Side-chain swaps in a minibinder against a bacterial dehydrogenase

The target is a bacterial dehydrogenase, possibly a single domain of it, with this sequence: MKFMVIRRADAETEAGVMPGAELIADMTQFHEDAAKAGIVIAGSGLMPTSRGAKVKFNNGRPTVIDGPFAEAKELIAGYTLIEVPSREAAIEWVKGWPRLDGHGNVEIEIRQLFTEEDFGDAYTEAMASRDAARNALGKPE

The site centres on a target helix that offers small or hydrophobic side chains at A21, I24, A25 and T28, with acidic ones at E22, D26 and E32. The loop holding M18, P19 and G20 leads into this helix, and the stretch from S44 to M47 lies nearby.

The starting design is an 87-residue minibinder: SGNYTPEEIKAVEEAYKEIQEVLKKHPVEPGPSRKELKAFIEDLMKIQKKYGVVFSVYDIFDIIKLYLRGARRELEEYLRRWRRRGQ

Co-folded model of the target and the binder:
Amino acid sequence: MKFMVIRRADAETEAGVMPGAELIADMTQFHEDAAKAGIVIAGSGLMPTSRGAKVKFNNGRPTVIDGPFAEAKELIAGYTLIEVPSREAAIEWVKGWPRLDGHGNVEIEIRQLFTEEDFGDAYTEAMASRDAARNALGKPE
Amino acid sequence: SGNYTPEEIKAVEEAYKEIQEVLKKHPVEPGPSRKELKAFIEDLMKIQKKYGVVFSVYDIFDIIKLYLRGARRELEEYLRRWRRRGQ
Repeated sequence: MKFMVIRRADAETEAGVMPGAELIADMTQFHEDAAKAGIVIAGSGLMPTSRGAKVKFNNGRPTVIDGPFAEAKELIAGYTLIEVPSREAAIEWVKGWPRLDGHGNVEIEIRQLFTEEDFGDAYTEAMASRDAARNALGKPE
Repeated sequence: SGNYTPEEIKAVEEAYKEIQEVLKKHPVEPGPSRKELKAFIEDLMKIQKKYGVVFSVYDIFDIIKLYLRGARRELEEYLRRWRRRGQ
């Protein structure tokens, strides 16, 4: 099972406050241990929303909205993509999160990714047919 | 990639030299203790504060990961690619 592990933003991350060297060391070690265990697929920190934008579509018409964004508590500051046997295994892994992050006051959200089987047989067959056609042309997915 | 200004190219060369001095001070092999890792990160953060236009936080994370692994060859290769970025 794959999960997106989301570190929520806070006032310090939105202000661009850099983490101290001890937190960076803890976080790097935590992710490296998990990568060696085959848990971590990918991950990154995100810049503050002042460096970001939204593209909002209304009736097919895009509008660009520059950051920063007003809803700070719904913002994210980082993500980690993991693969573990269960939601409970994801929770246990997140319980090891470095305590220095957010001065011990951090919110980490865990969201399961869709698999091909979640969409049913018709979707799975369509994806398999597309992949077979791409492989026959010598092009990777 | 992109086109760096002459000032940015100069900043890259200066940052590269300072990073090389940090690597002389902090041997990559066999891989750091926790105290060595912290000291290495502190020295890189000083360089990032000085050269942040060309030397990002993400570059620091990539360098730290390679340092923690004791991967001297991969770290030197990363820095050579970084040095050529935007030129």

Its second helix sets L37, I41, E42 and M45 against the early part of the target helix, while R34 forms salt bridges with target E22 and D26. Its third helix contributes V57, Y58, F61, I64, L68 and R69. Every structure and outcome here is a computed prediction, with no binding measured. Each design modifies the current lead, which is at first the starting design.

What does K65A, in the binder's third helix, do?

Result: The design scores level with the current lead, so K65 stays. Lysine only grazes target T28 and E32, and alanine does the same. Binder K38 picks up contact with target E22 and binder R69 with target E32, to no net effect. The charge at position 65 appears dispensable.

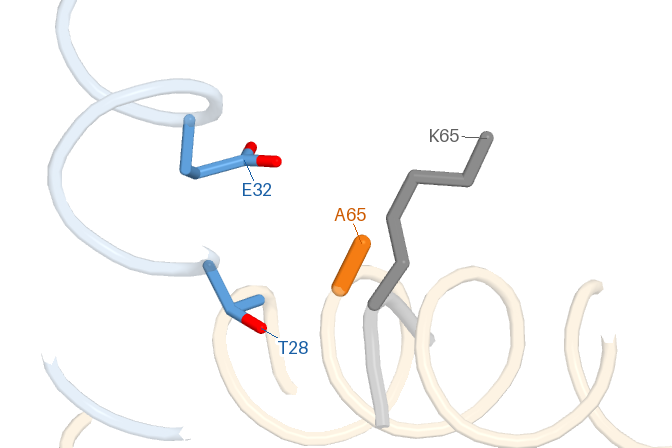
Binder swap K65A, with the old side chain in gray, the new one in orange and target T28 and E32 in blue. These views use one predicted model apiece and draw its polar contacts as dashes; the description keeps to bonds found in a majority of the models.

How does the design fare with R34N and I41V, both in the second helix?

Result: It is a poorer predicted binder and is set aside. Binder R34 pairs with target E22 and D26, and I41 rests among target A21, I24 and A25. The variant cannot be placed reliably on the target. Losing the positive charge or trimming the hydrophobic side chain could each be responsible.

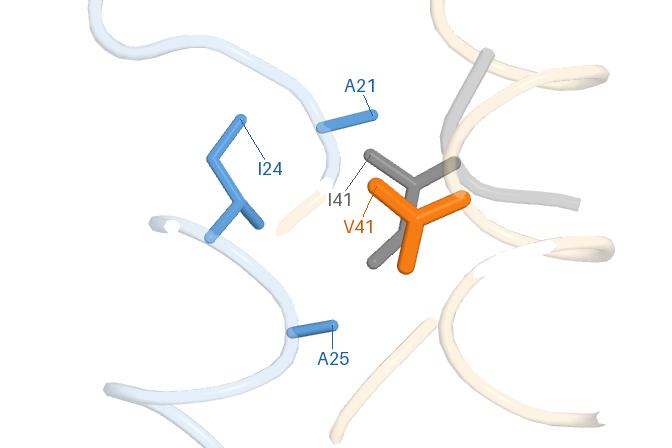
Binder swap I41V beside target A21, I24 and A25.

What happens with I41F alone?

Result: The swap is expected to hurt greatly, and I41 stays. With phenylalanine, the prediction no longer settles on a dependable complex. Isoleucine lies against target A21, I24 and A25, and since alanines let helices approach closely, there is probably little room for an aromatic ring.

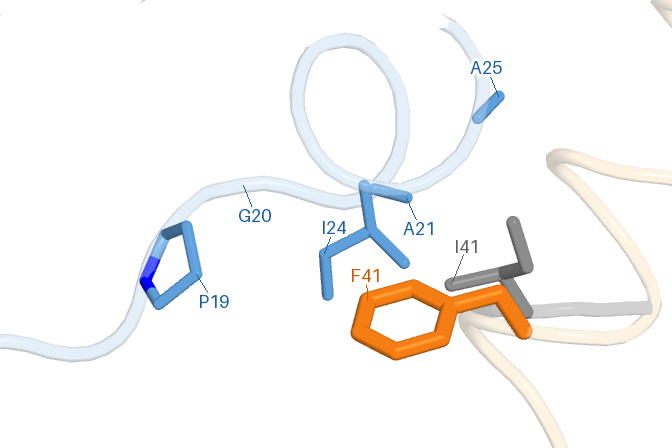
Binder swap I41F, laid onto the earlier design's pose, with target P19, G20, A21, I24 and A25.

How does I41M compare with the current lead?

Result: It scores far below and is dropped. Isoleucine's contacts with target A21, I24 and A25 give way to an uncertain arrangement. Methionine is hydrophobic too, but longer, unbranched and more flexible, which suggests that this position depends on shape.

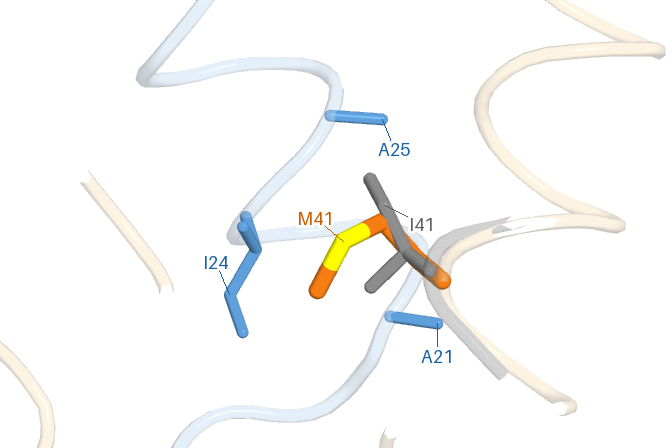
Binder swap I41M with target A21, I24 and A25.

What follows from M45L, one turn along the same helix?

Result: The design is a better predicted binder and becomes the current lead. Methionine touches target G20, A21 and I24. Leucine keeps A21 and I24, and binder R34 gains a hydrogen bond to the backbone of target E22. A more compact, less flexible side chain may seat the helix more snugly.

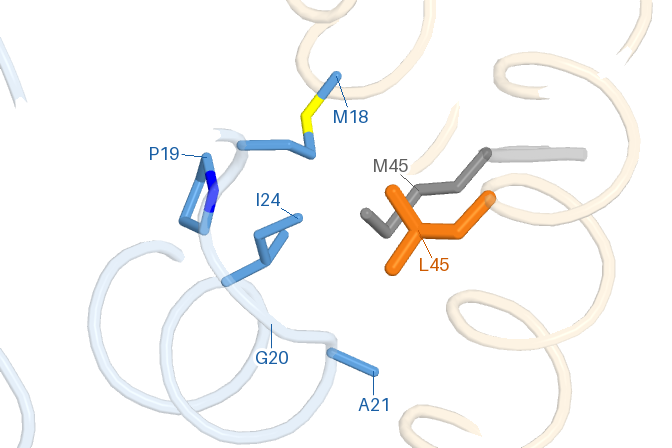
Binder swap M45L among target M18, P19, G20, A21 and I24.

What is the effect of R34E with E42I, both in the second helix?

Result: The pair is expected to hurt badly, and neither swap is kept. In the current lead, R34 forms salt bridges with target E22 and D26, while E42 leans on target A21. The variant has no trustworthy placement. Repulsion between the new glutamate and the target's acids is a likely cause, though E42I may share the blame.

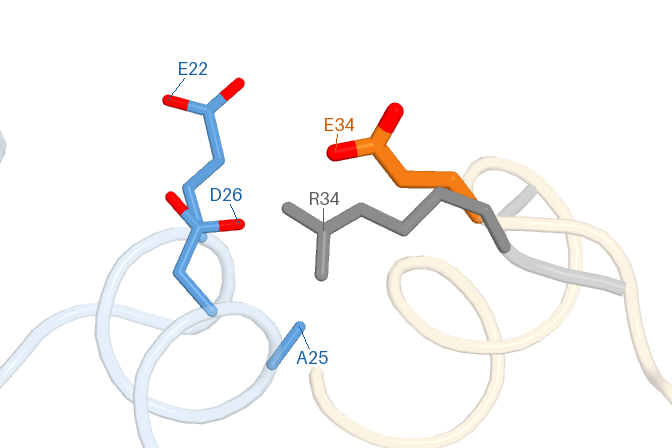
Binder swap R34E near target E22, A25 and D26.

How does L45Y fare?

Result: It is a much poorer predicted binder, so L45 remains. Leucine fits against target A21 and I24, whereas tyrosine leaves the binder's position in doubt. Its large ring and polar hydroxyl plausibly do not suit a space that accepts leucine or methionine.

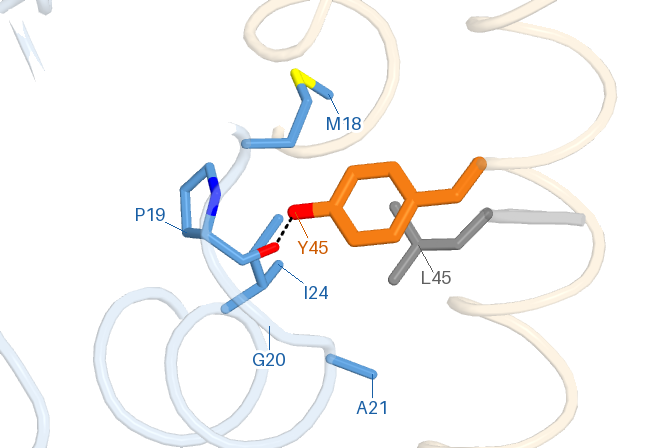
Binder swap L45Y with target M18, P19, G20, A21 and I24.

What do R34D and I41V do together?

Result: The design scores far below the current lead and is discarded. No reliable complex replaces the one in which R34 reaches target E22 and D26 and I41 covers target A21, I24 and A25. Aspartate would bring negative charge to an acidic patch, and valine would fill less space than isoleucine. Neither is tested alone, so their shares are unknown.

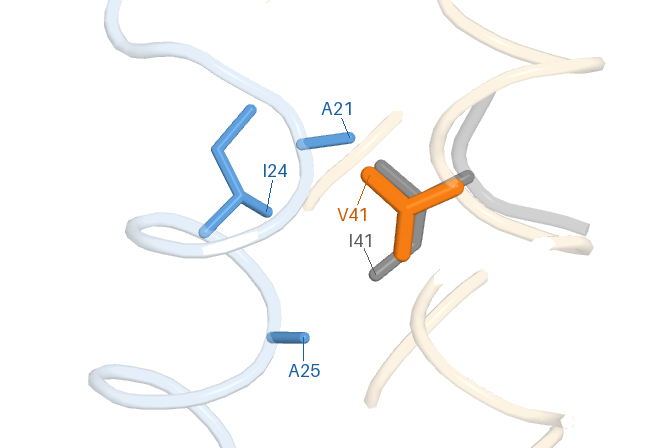
Binder swap I41V next to target A21, I24 and A25.

What about I41L?

Result: This swap is expected to hurt severely, and I41 is retained. Leucine has the same atoms as isoleucine, yet the binder no longer docks convincingly against target A21, I24 and A25. Its branch sits one carbon farther from the backbone. Together with the phenylalanine and methionine results, this points to a need for isoleucine's particular shape.

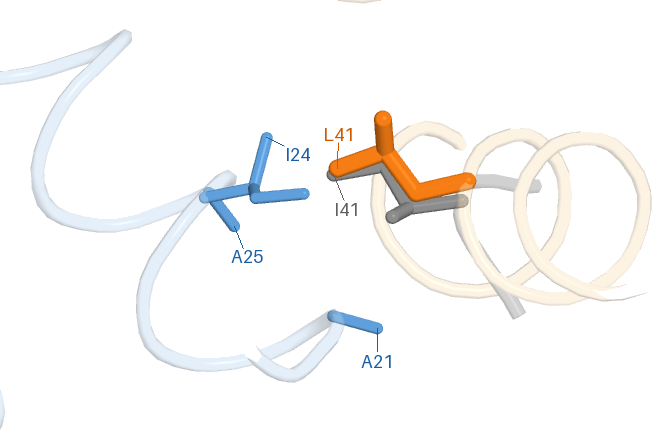
Binder swap I41L beside target A21, I24 and A25.

How does E42F, at the neighbouring position, turn out?

Result: The design scores below the current lead, so E42 stays. Glutamate rests on target A21, which phenylalanine only brushes. Binder V57 gains contact with target P19, but binder R34 loses its hydrogen bond to the backbone of target E22. The ring may shift the helix while adding little packing of its own.

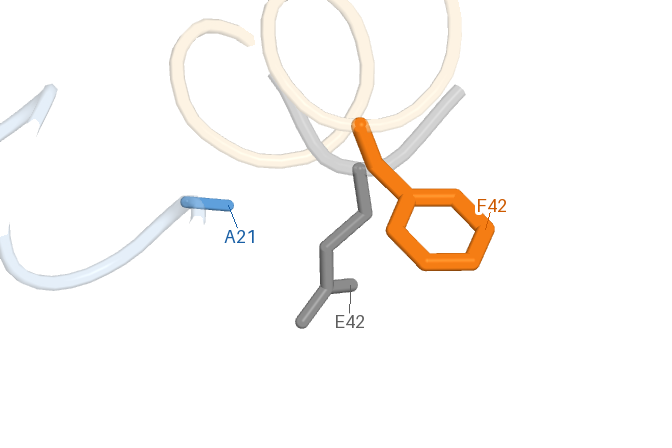
Binder swap E42F with target A21.

What does Q48H, farther along the second helix, change?

Result: Predicted binding is about the same, and the swap is not kept. Glutamine has no lasting contact with the target, and histidine only just reaches target M18, apparently too lightly to matter.

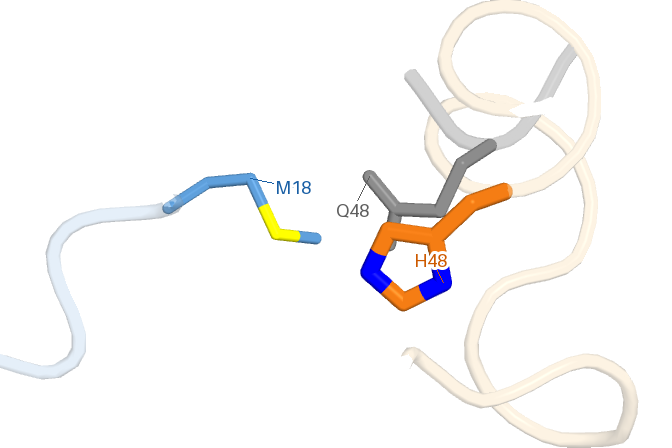
Binder swap Q48H near target M18.

And how does Q48A fare?

Result: It is expected to help, and the design becomes the current lead. Where glutamine makes no consistent contact, alanine skims target M18, and binder V57 now meets target P19. Alanine's own contact explains little. It may leave more room for the target loop than glutamine or histidine does, or it may stabilize the binder's helix.

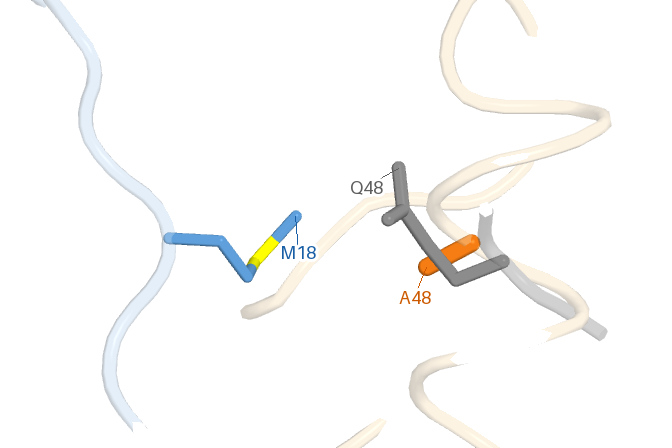
Binder swap Q48A near target M18.

What happens with K38V, also in the second helix?

Result: The design scores above the current lead and replaces it. Before the swap, K38 lies against target E22 and forms a salt bridge with it. Valine keeps only the packing, and binder R34 loses its hydrogen bond to the backbone of target E22. The contacts do not explain the gain, although exposed salt bridges are often worth little because water competes for both charges.

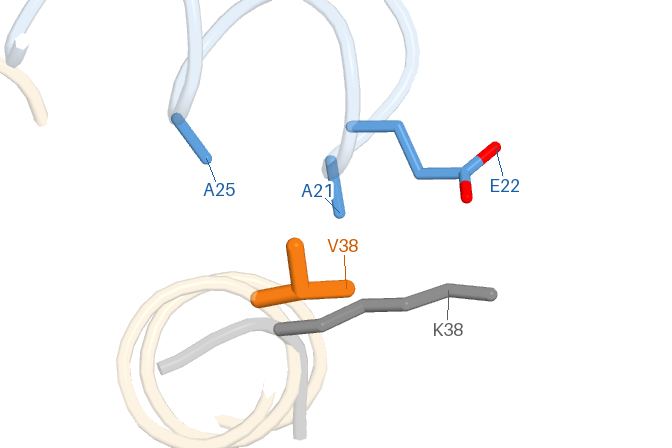
Binder swap K38V with target A21, E22 and A25.

What comes of Y58Q with I64S, both in the third helix?

Result: The design is a better predicted binder, and both swaps are carried forward. Tyrosine rests on target M47, while glutamine only grazes target S44 and G45. Isoleucine presses on target T28, while serine makes faint contact with target I24 and T28. Meanwhile binder I60 gains packing against target I24, and binder F61 against target M27. Smaller side chains may let this helix settle differently, but neither swap can be credited alone.

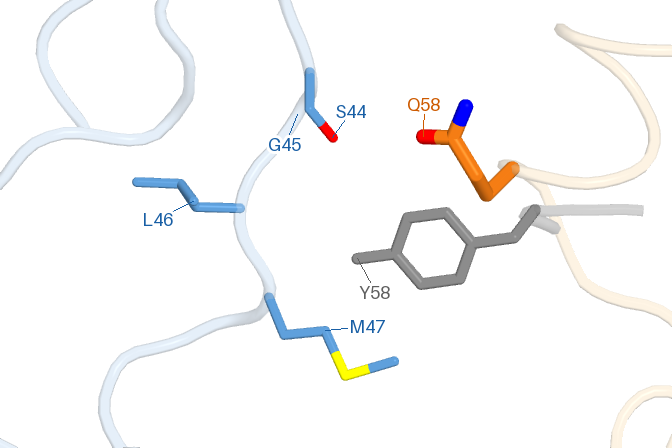
Binder swap Y58Q beside target S44, G45, L46 and M47.

How does I60L, in the same helix, compare?

Result: It scores about even with the current lead, which keeps I60. Both side chains touch target I24. Leucine also reaches target M18, and binder S64 settles against target T28. The position seems to accept either shape, and the added contacts bring no predicted benefit.

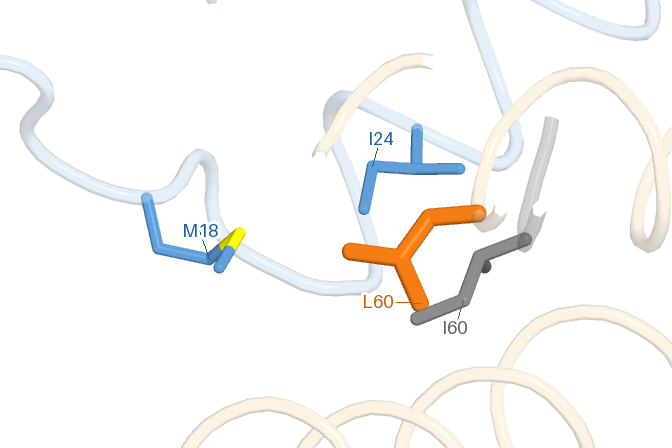
Binder swap I60L with target M18 and I24.

What is the effect of Q58L?

Result: It is expected neither to help nor to hurt, so Q58 stays. Glutamine's light contact with target S44 and G45 becomes an equally light one between leucine and target M47. Polarity probably matters little for a side chain so loosely engaged.

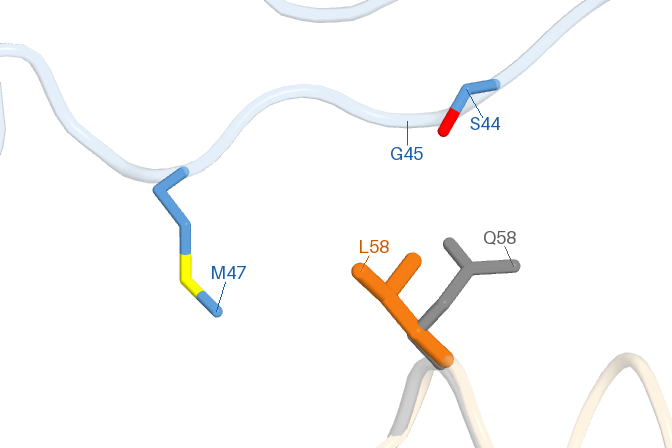
Binder swap Q58L near target S44, G45 and M47.

What do S1G, in the binder's opening loop, and S64V do together?

Result: The design is a comparable predicted binder, and neither swap is adopted. Binder position 1 has no lasting target contact as serine or glycine. Valine at 64 sits firmly on target I24 and T28, which serine only skims, yet that fuller packing yields no evident advantage in this pair.

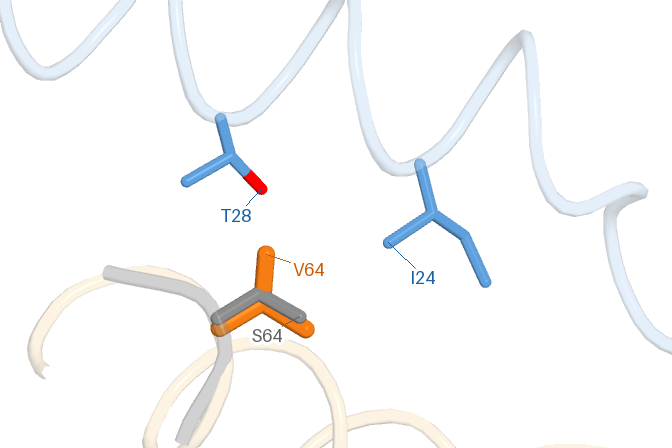
Binder swap S64V with target I24 and T28.

How does K65Q fare?

Result: It scores much like the current lead, and K65 remains. Lysine brushes target T28 and E32, whereas glutamine rests against target T28, as binder S64 now does too. With lysine, alanine and glutamine all faring alike, this position appears tolerant.

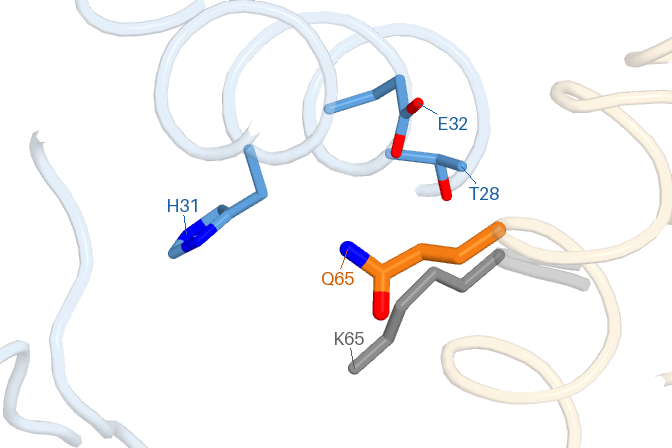
Binder swap K65Q beside target T28, H31 and E32.

The best design overall carries K38V, M45L, Q48A, Y58Q and I64S. It is a far better predicted binder than the starting design, and its interface is modelled with confidence. Its sequence is: SGNYTPEEIKAVEEAYKEIQEVLKKHPVEPGPSRKELVAFIEDLLKIAKKYGVVFSVQDIFDISKLYLRGARRELEEYLRRWRRRGQ

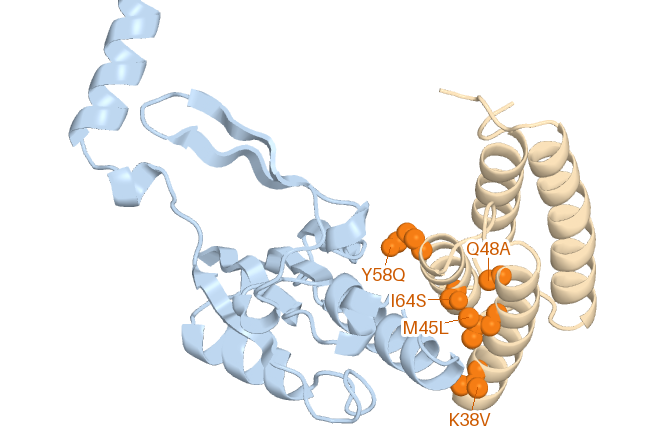
The whole final complex, with the target in pale blue, the binder in pale orange and the side chains that differ from the start as orange spheres.

Against this target, the predictions favor closely fitted aliphatic side chains over target A21, I24 and A25. Binder position 41 does best as isoleucine, with leucine, methionine and phenylalanine all far poorer. Position 45 prefers leucine to methionine and rejects tyrosine. Arginine at binder position 34 complements target E22 and D26, and every design lacking it scores lower, although each also carries a second swap.

Around that centre, binder L37, V38 and E42 rest on target A25, E22 and A21 respectively. The third helix adds hydrophobic cover, with V57 on target M18 and P19, I60 and F61 around target I24, and L68 on target T28, Q29 and E32, while R69 pairs with target E32. Of these third-helix positions, only 60 is tested. The predictions also favor valine at binder position 38, alanine at 48, and glutamine at 58 together with serine at 64. They argue against aromatic rings at 41, 42 and 45, and probably against acids at 34, and they give little reward for extra contacts at 60, 64 or 65.